Changes to a minibinder against a bacterial adenine methyltransferase

A glutamate on a surface loop, directly beside a tryptophan, was the landmark of this site on a bacterial adenine methyltransferase. The binder was a helical protein of 64 residues. Every structure and outcome here came from computation, not from an assay.

Target sequence: MKLGFSHEDRNSANVDWYTPPWVFQRLGLDFDLDPCQPPDGIEWIPAKRRFSVHDDGLTQPWSGRVWLNPPYGKHTPAWLERMHNHRNGVALVFARTDCAWFHESVAKADAILFLRGRVKFVDGLGVTGGSGAGSGSMLVAWGRENVDALSAMRDLGHLVHNVKLRGRAL

Starting binder: SQEERNEEKVKKMIASVAQYQRDFLEKWLARVEASYATGKPSPKRAARLKLEIRALKRYLEENQ

Predicted starting complex, target first:
């Protein structure tokens, strides 16, 4: 069976898959909170605070700039709705334009960078999963500074802003 | 050995930071050292942190 991956969907032996360091290096942002880290934490993720499954990060107070790589599954919509209402952060999710959460939350974000290729997620020792994720991924930004960070990464994919068309956009 | 294979994987992860920004790697190292010194890590996490520390320090020394 080929594995299509989010950091939790591949967890047949409690091995979680995490965002590789290069994403954070390219973003160039420091985050105040990562509400979805493994209990032990991941040190290349530049977040001052972290919550894990033991903290119930979805219901904790959020403040500052949030990094969100939410669990994929039935709770994904709630995580993205929380980020949308928080309005300051960056999410990394599969580019599933067919899911309700895309239309209810992601499409209303300030910018989306659809990444070219597939992200090769890593385990806690930096091992990439085989051929990479089972689908494409996108970075989603709420807040001007976070949009600017995605704009600086536009060489990595296709950037869409949530802006009004003016004049000759066609 | 397994330890040698794990170390090579960490080296590849460090190298994947294309067009290396030394500041990113130094901040990563500082976080790992703090976690190792004060976090009371499990044996598996402690092994990971030690590999990251060694690989990051070597890379920074070798690449100015």

The target's Glu43 and Trp44 lay between a helix carrying Pro21 to Gln25 and a loop running from Gly124 to Val127. Each variant was made from the current lead and compared with it, beginning with the starting binder.

The first variant, F24I, replaced a phenylalanine on binder helix 2 that rested against the target's own Phe24 and Gln25. The predicted call was reduced binding. The variant could not be placed reliably on the target; a branched isoleucine probably covered this patch less well than a flat ring.

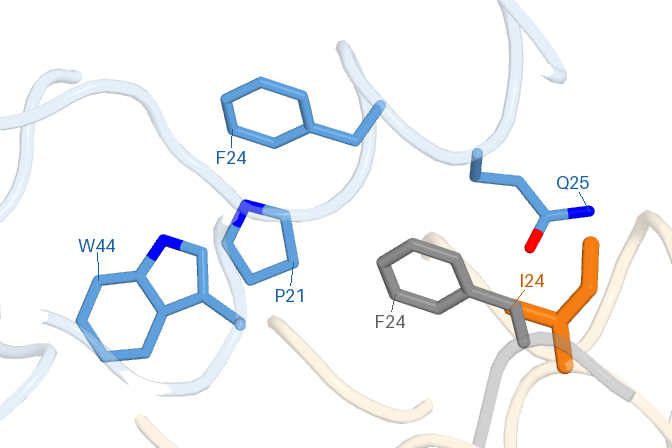
F24I beside target Pro21, Phe24, Gln25 and Trp44, with the old side chain gray, the new one orange and target residues blue. These views use one predicted model apiece and draw its polar contacts as dashes; the text counts only contacts that most of the models share.

In V17L+Q21Y+W28Y, the binder's valine had touched target Pro21 and Gln25, its glutamine had grazed Gln25, and its tryptophan had covered Pro21, Glu43 and Trp44. Predicted binding dropped. No dependable arrangement emerged, and the smaller ring at position 28 was only one possible cause.

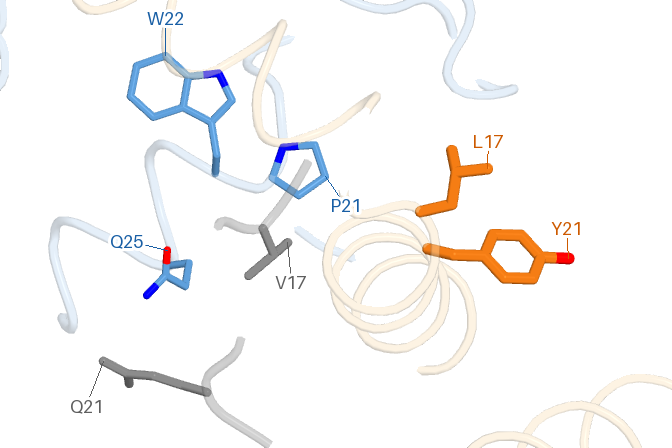
Q21Y and V17L overlaid on the earlier pose, near target Pro21, Trp22 and Gln25.

S16Y+V17Q+R45E altered a serine that brushed target Trp22, the same valine, and a helix 3 arginine that bonded to the backbone of target Asp40 and paired with Glu43. The modelled complex was weaker. Its geometry was uncertain, but a glutamate facing two acidic residues may have been repelled.

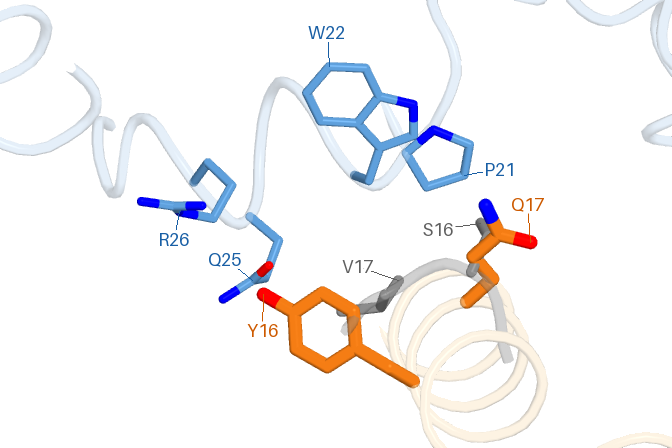
V17Q and S16Y overlaid on the earlier pose, near target Pro21, Trp22 and Gln25.

A15K+S35E+R45K changed that arginine, an alanine with no steady partner, and a serine hydrogen-bonded to target Glu43. The model indicated impaired binding, with no settled placement. Repulsion between binder Glu35 and target Glu43 was plausible, though not isolated.

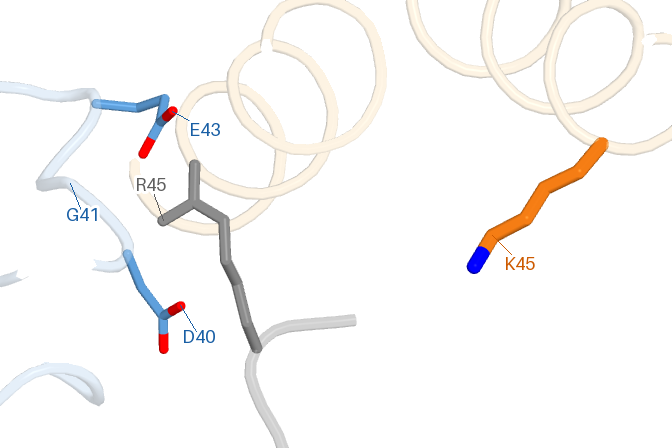
R45K overlaid on the earlier pose, near target Asp40, Gly41 and Glu43.

N6L+F24M+W28F replaced an asparagine lying against target Leu125 and both helix 2 rings over the patch around target Pro21 and Phe24. The prediction was for reduced binding. No contacts could be trusted, but less aromatic surface may have left that patch poorly covered.

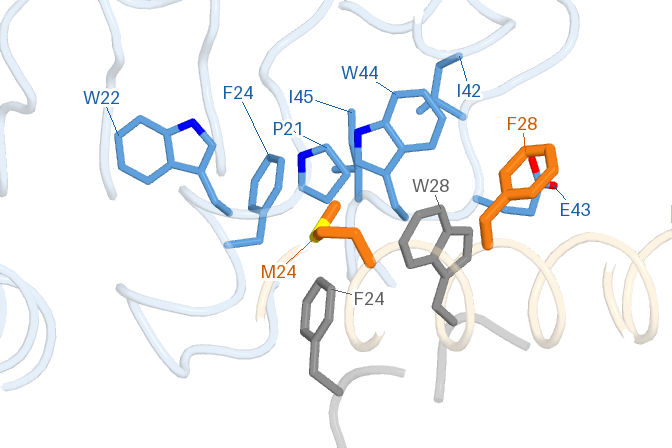
W28F and F24M overlaid on the earlier pose, near target Pro21, Phe24 and Trp44.

M13A trimmed a helix 1 methionine that sat against target Pro21, Trp44 and Gly126. Predicted binding rose sharply, and this variant became the current lead. The alanine only skimmed target Leu125 and Val127, but binder Ser16 gained a hydrogen bond to the target's Gly126 backbone, and binder Tyr20 settled onto target Pro21 and Trp22. Binder Lys9 and Val17 lost some packing. The methionine had probably acted as a spacer, holding its neighbours away from a better fit.

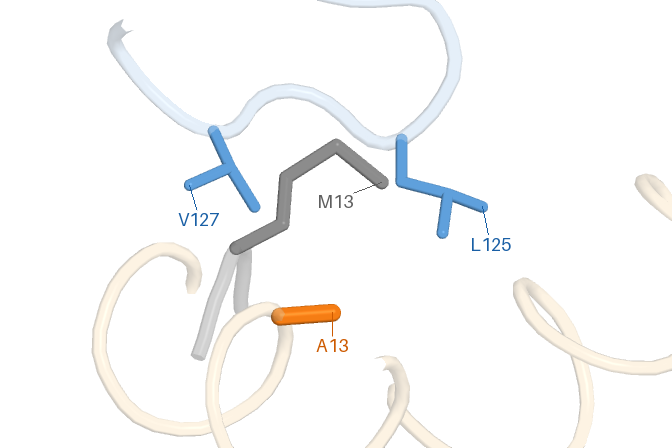
M13A near target Leu125 and Val127, with the old binder overlaid on the new pose.

S16L+F24T+W28S removed that newly bonded serine and the two rings spanning target Pro21, Phe24 and Trp44. The computed complex was much weaker and had no reliable geometry. Small polar side chains presumably could not replace the rings, although losing the serine hydroxyl may also have mattered.

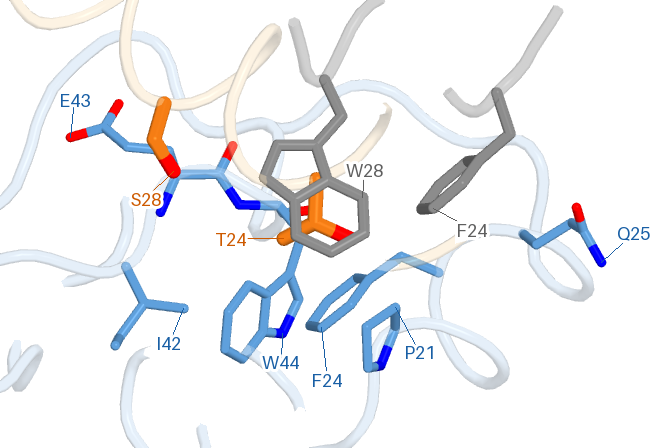
F24T and W28S overlaid on the earlier pose, near target Pro21, Phe24 and Trp44.

Y20M+Q21E+R31Q changed the loop tyrosine on target Pro21, Trp22 and Gln25, a glutamine whose backbone bonded to Gln25, and an arginine reaching the target's Glu43 backbone and Pro46. The model returned severely impaired binding and no clear placement. Loss of the tyrosine ring was one plausible cause.

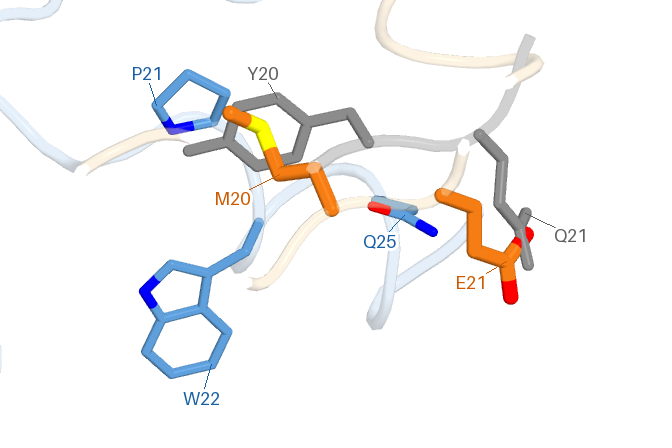
Y20M and Q21E beside target Pro21, Trp22 and Gln25.

K9R+Q21V+F24E replaced a lysine touching target Leu125, the same glutamine, and the phenylalanine on target Pro21, Phe24 and Gln25. The predicted call was greatly reduced binding. No trustworthy structure resulted, but burying a carboxylate against this largely nonpolar patch was likely costly.

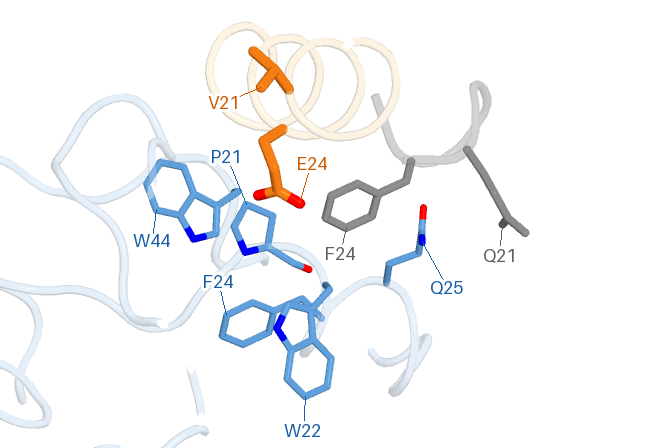
F24E and Q21V overlaid on the earlier pose, near target Pro21, Phe24 and Gln25.

V32T+R45K+E52Q changed a valine against target Glu43, the arginine that paired with Glu43 but lay near target Arg50, and a glutamate at the edge of target Glu43, Trp44, Gly124 and Leu125. Predicted binding rose, and all three joined M13A in the current lead. Binder Thr32 and Lys45 kept hold of Glu43, the close approach to Arg50 disappeared, and binder Gln52 lay against Leu125. Binder Arg48 gained a salt bridge to Glu43, while a few other contacts lapsed. Relief of like-charge repulsion may have helped, but no single change could be credited.

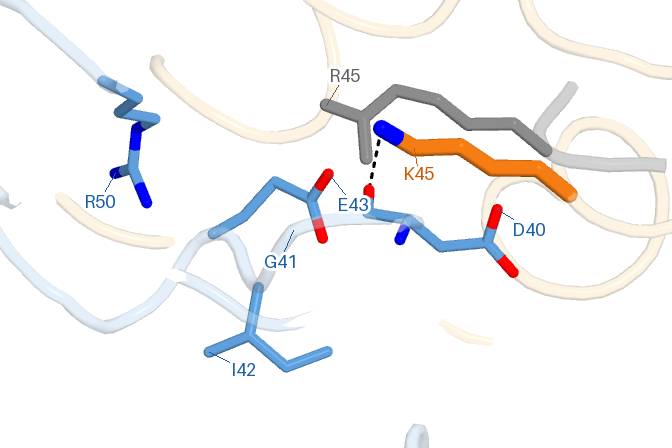
R45K among target Asp40, Gly41, Glu43 and Arg50.

L51A shortened a helix 3 leucine that only grazed target Leu125. With it, the modelled complex was much weaker. The alanine still grazed Leu125, and binder Asn6 and Val10 now touched it too, but the binder lost its Ser16 hydrogen bond and Arg48 salt bridge. Local contacts did not explain the drop; the leucine may have kept the binder's helices aligned.

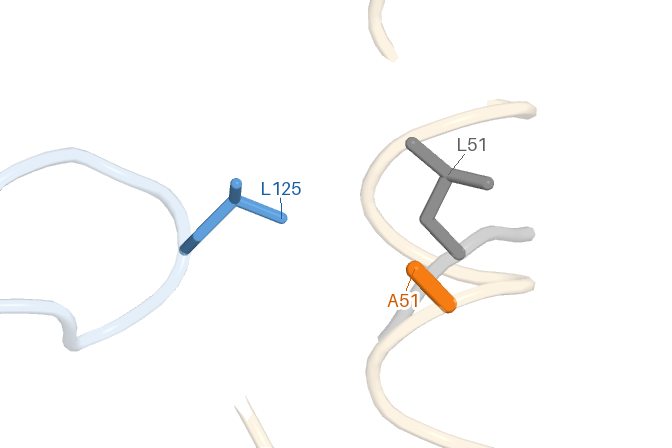
L51A beside target Leu125.

A13M+T32V+K45Y replaced the alanine near target Leu125 and Val127, the threonine on target Glu43, and the lysine linking target Asp40 and Glu43. The model gave badly impaired binding, without a dependable arrangement. Renewed bulk at position 13 fitted the earlier M13A result, and the lost positive charge may have added to the cost.

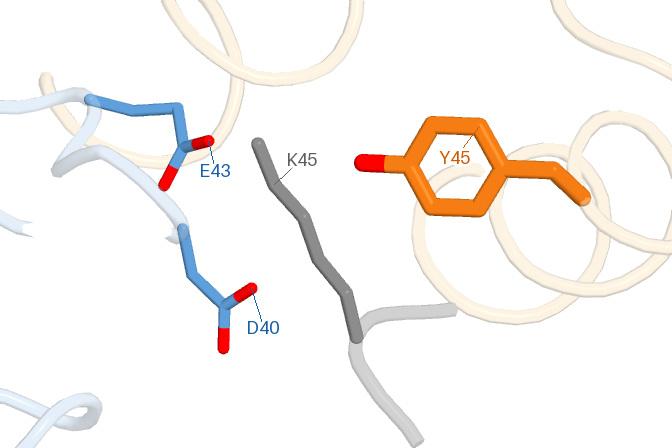
K45Y overlaid on the earlier pose, near target Asp40 and Glu43.

Q21N shortened the loop glutamine that leaned on target Gln25 and bonded to it through the backbone. The prediction was essentially unchanged binding, and the change was not kept. Asparagine preserved the backbone bond and traded packing for another hydrogen bond to Gln25, apparently an even exchange.

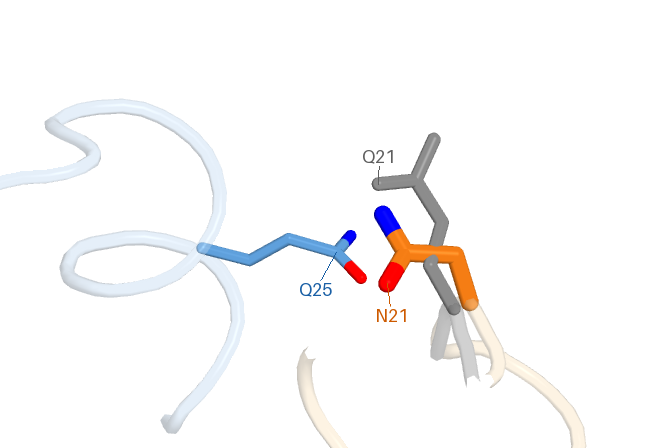
Q21N beside target Gln25.

R31H+S35R+R48A changed three partners of target Glu43: an arginine bonded to its backbone, a serine hydrogen-bonded to it, and a salt-bridging arginine that also held target Gly124 and Leu125. Predicted binding dropped steeply. Binder His31 kept the old contacts and Arg35 formed its own salt bridge to Glu43, but Ala48 scarcely reached Leu125. Losing the link between the two target loops was a likely, though unisolated, cause.

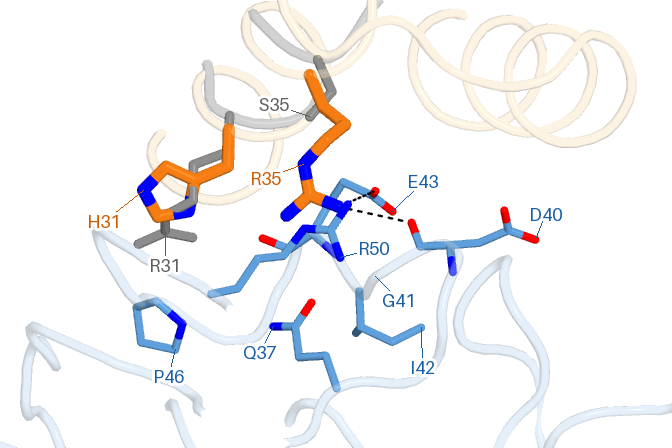
R31H and S35R near target Asp40, Glu43, Pro46 and Arg50.

R31A alone cut back the helix 2 arginine on target Glu43 and Pro46. The computed complex was about as tight as before, and the current lead stood. Alanine still touched Glu43 but gave up the backbone bond and Pro46, suggesting that those contacts contributed little.

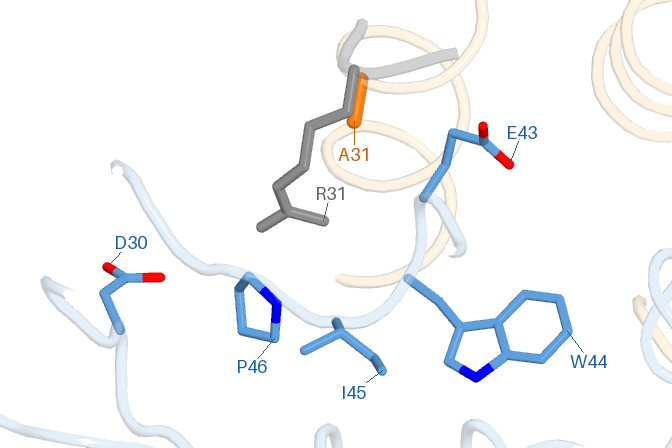
R31A near target Asp30, Glu43, Trp44 and Pro46.

Y20R replaced the loop tyrosine lying across target Pro21, Trp22 and Gln25. The model reported strongly impaired binding. The arginine found no steady partner, and binder Ser16 and Gln21 lost their hydrogen bonds. New bonds from binder Lys27 to target Asp30, and from binder Gln52 to the target backbone, did not compensate. The ring had probably anchored this end of the interface.

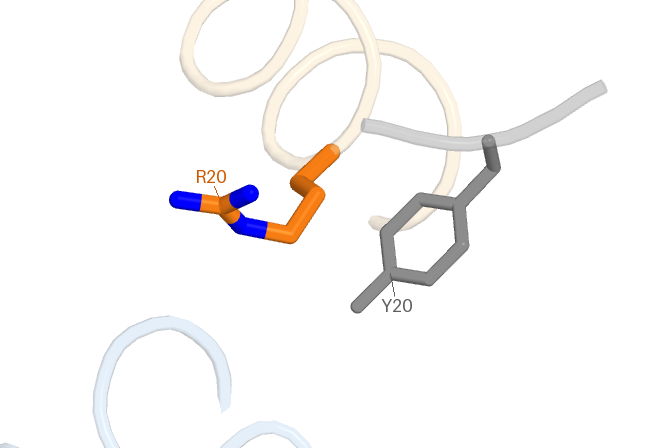
Y20R with the old binder overlaid on the new pose and no target residue drawn.

The best design overall was M13A+V32T+R45K+E52Q, which had a confidently modelled interface and was predicted to bind far better than the starting binder.

Final sequence: SQEERNEEKVKKAIASVAQYQRDFLEKWLARTEASYATGKPSPKKAARLKLQIRALKRYLEENQ

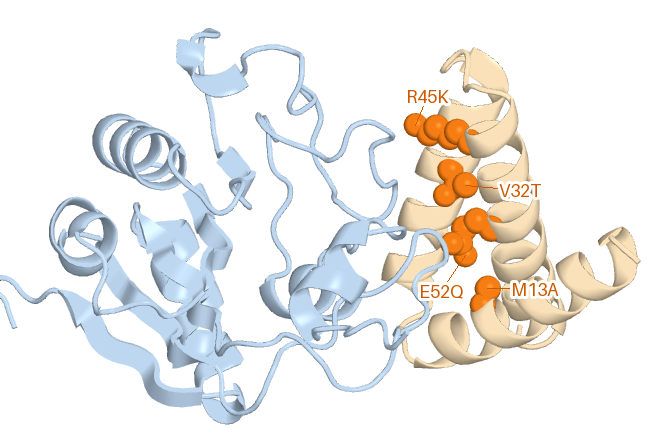
The whole final complex, with the target pale blue, the binder pale orange and the changed side chains as orange spheres.

The predictions favored aromatic cover for the target's Pro21, Trp22, Phe24 and Trp44, supplied by binder Tyr20, Phe24 and Trp28. Single changes supported the first two, whereas Trp28 was only changed alongside others. Around target Glu43, they favored a polar, positively charged set of binder Ser35, Lys45 and Arg48, with the last also reaching the target's Gly124 loop, and neutral Thr32 and Gln52 nearby; this evidence came from combined changes. A small residue at binder position 13 appeared to let Ser16 and Tyr20 engage, and Leu51 was worth keeping despite its slight contact. Binder position 21 tolerated asparagine, and position 31 alanine. The predictions argued against bulk at 13, against shrinking or charging the aromatic positions and, less directly, against acidic side chains facing target Asp40 and Glu43.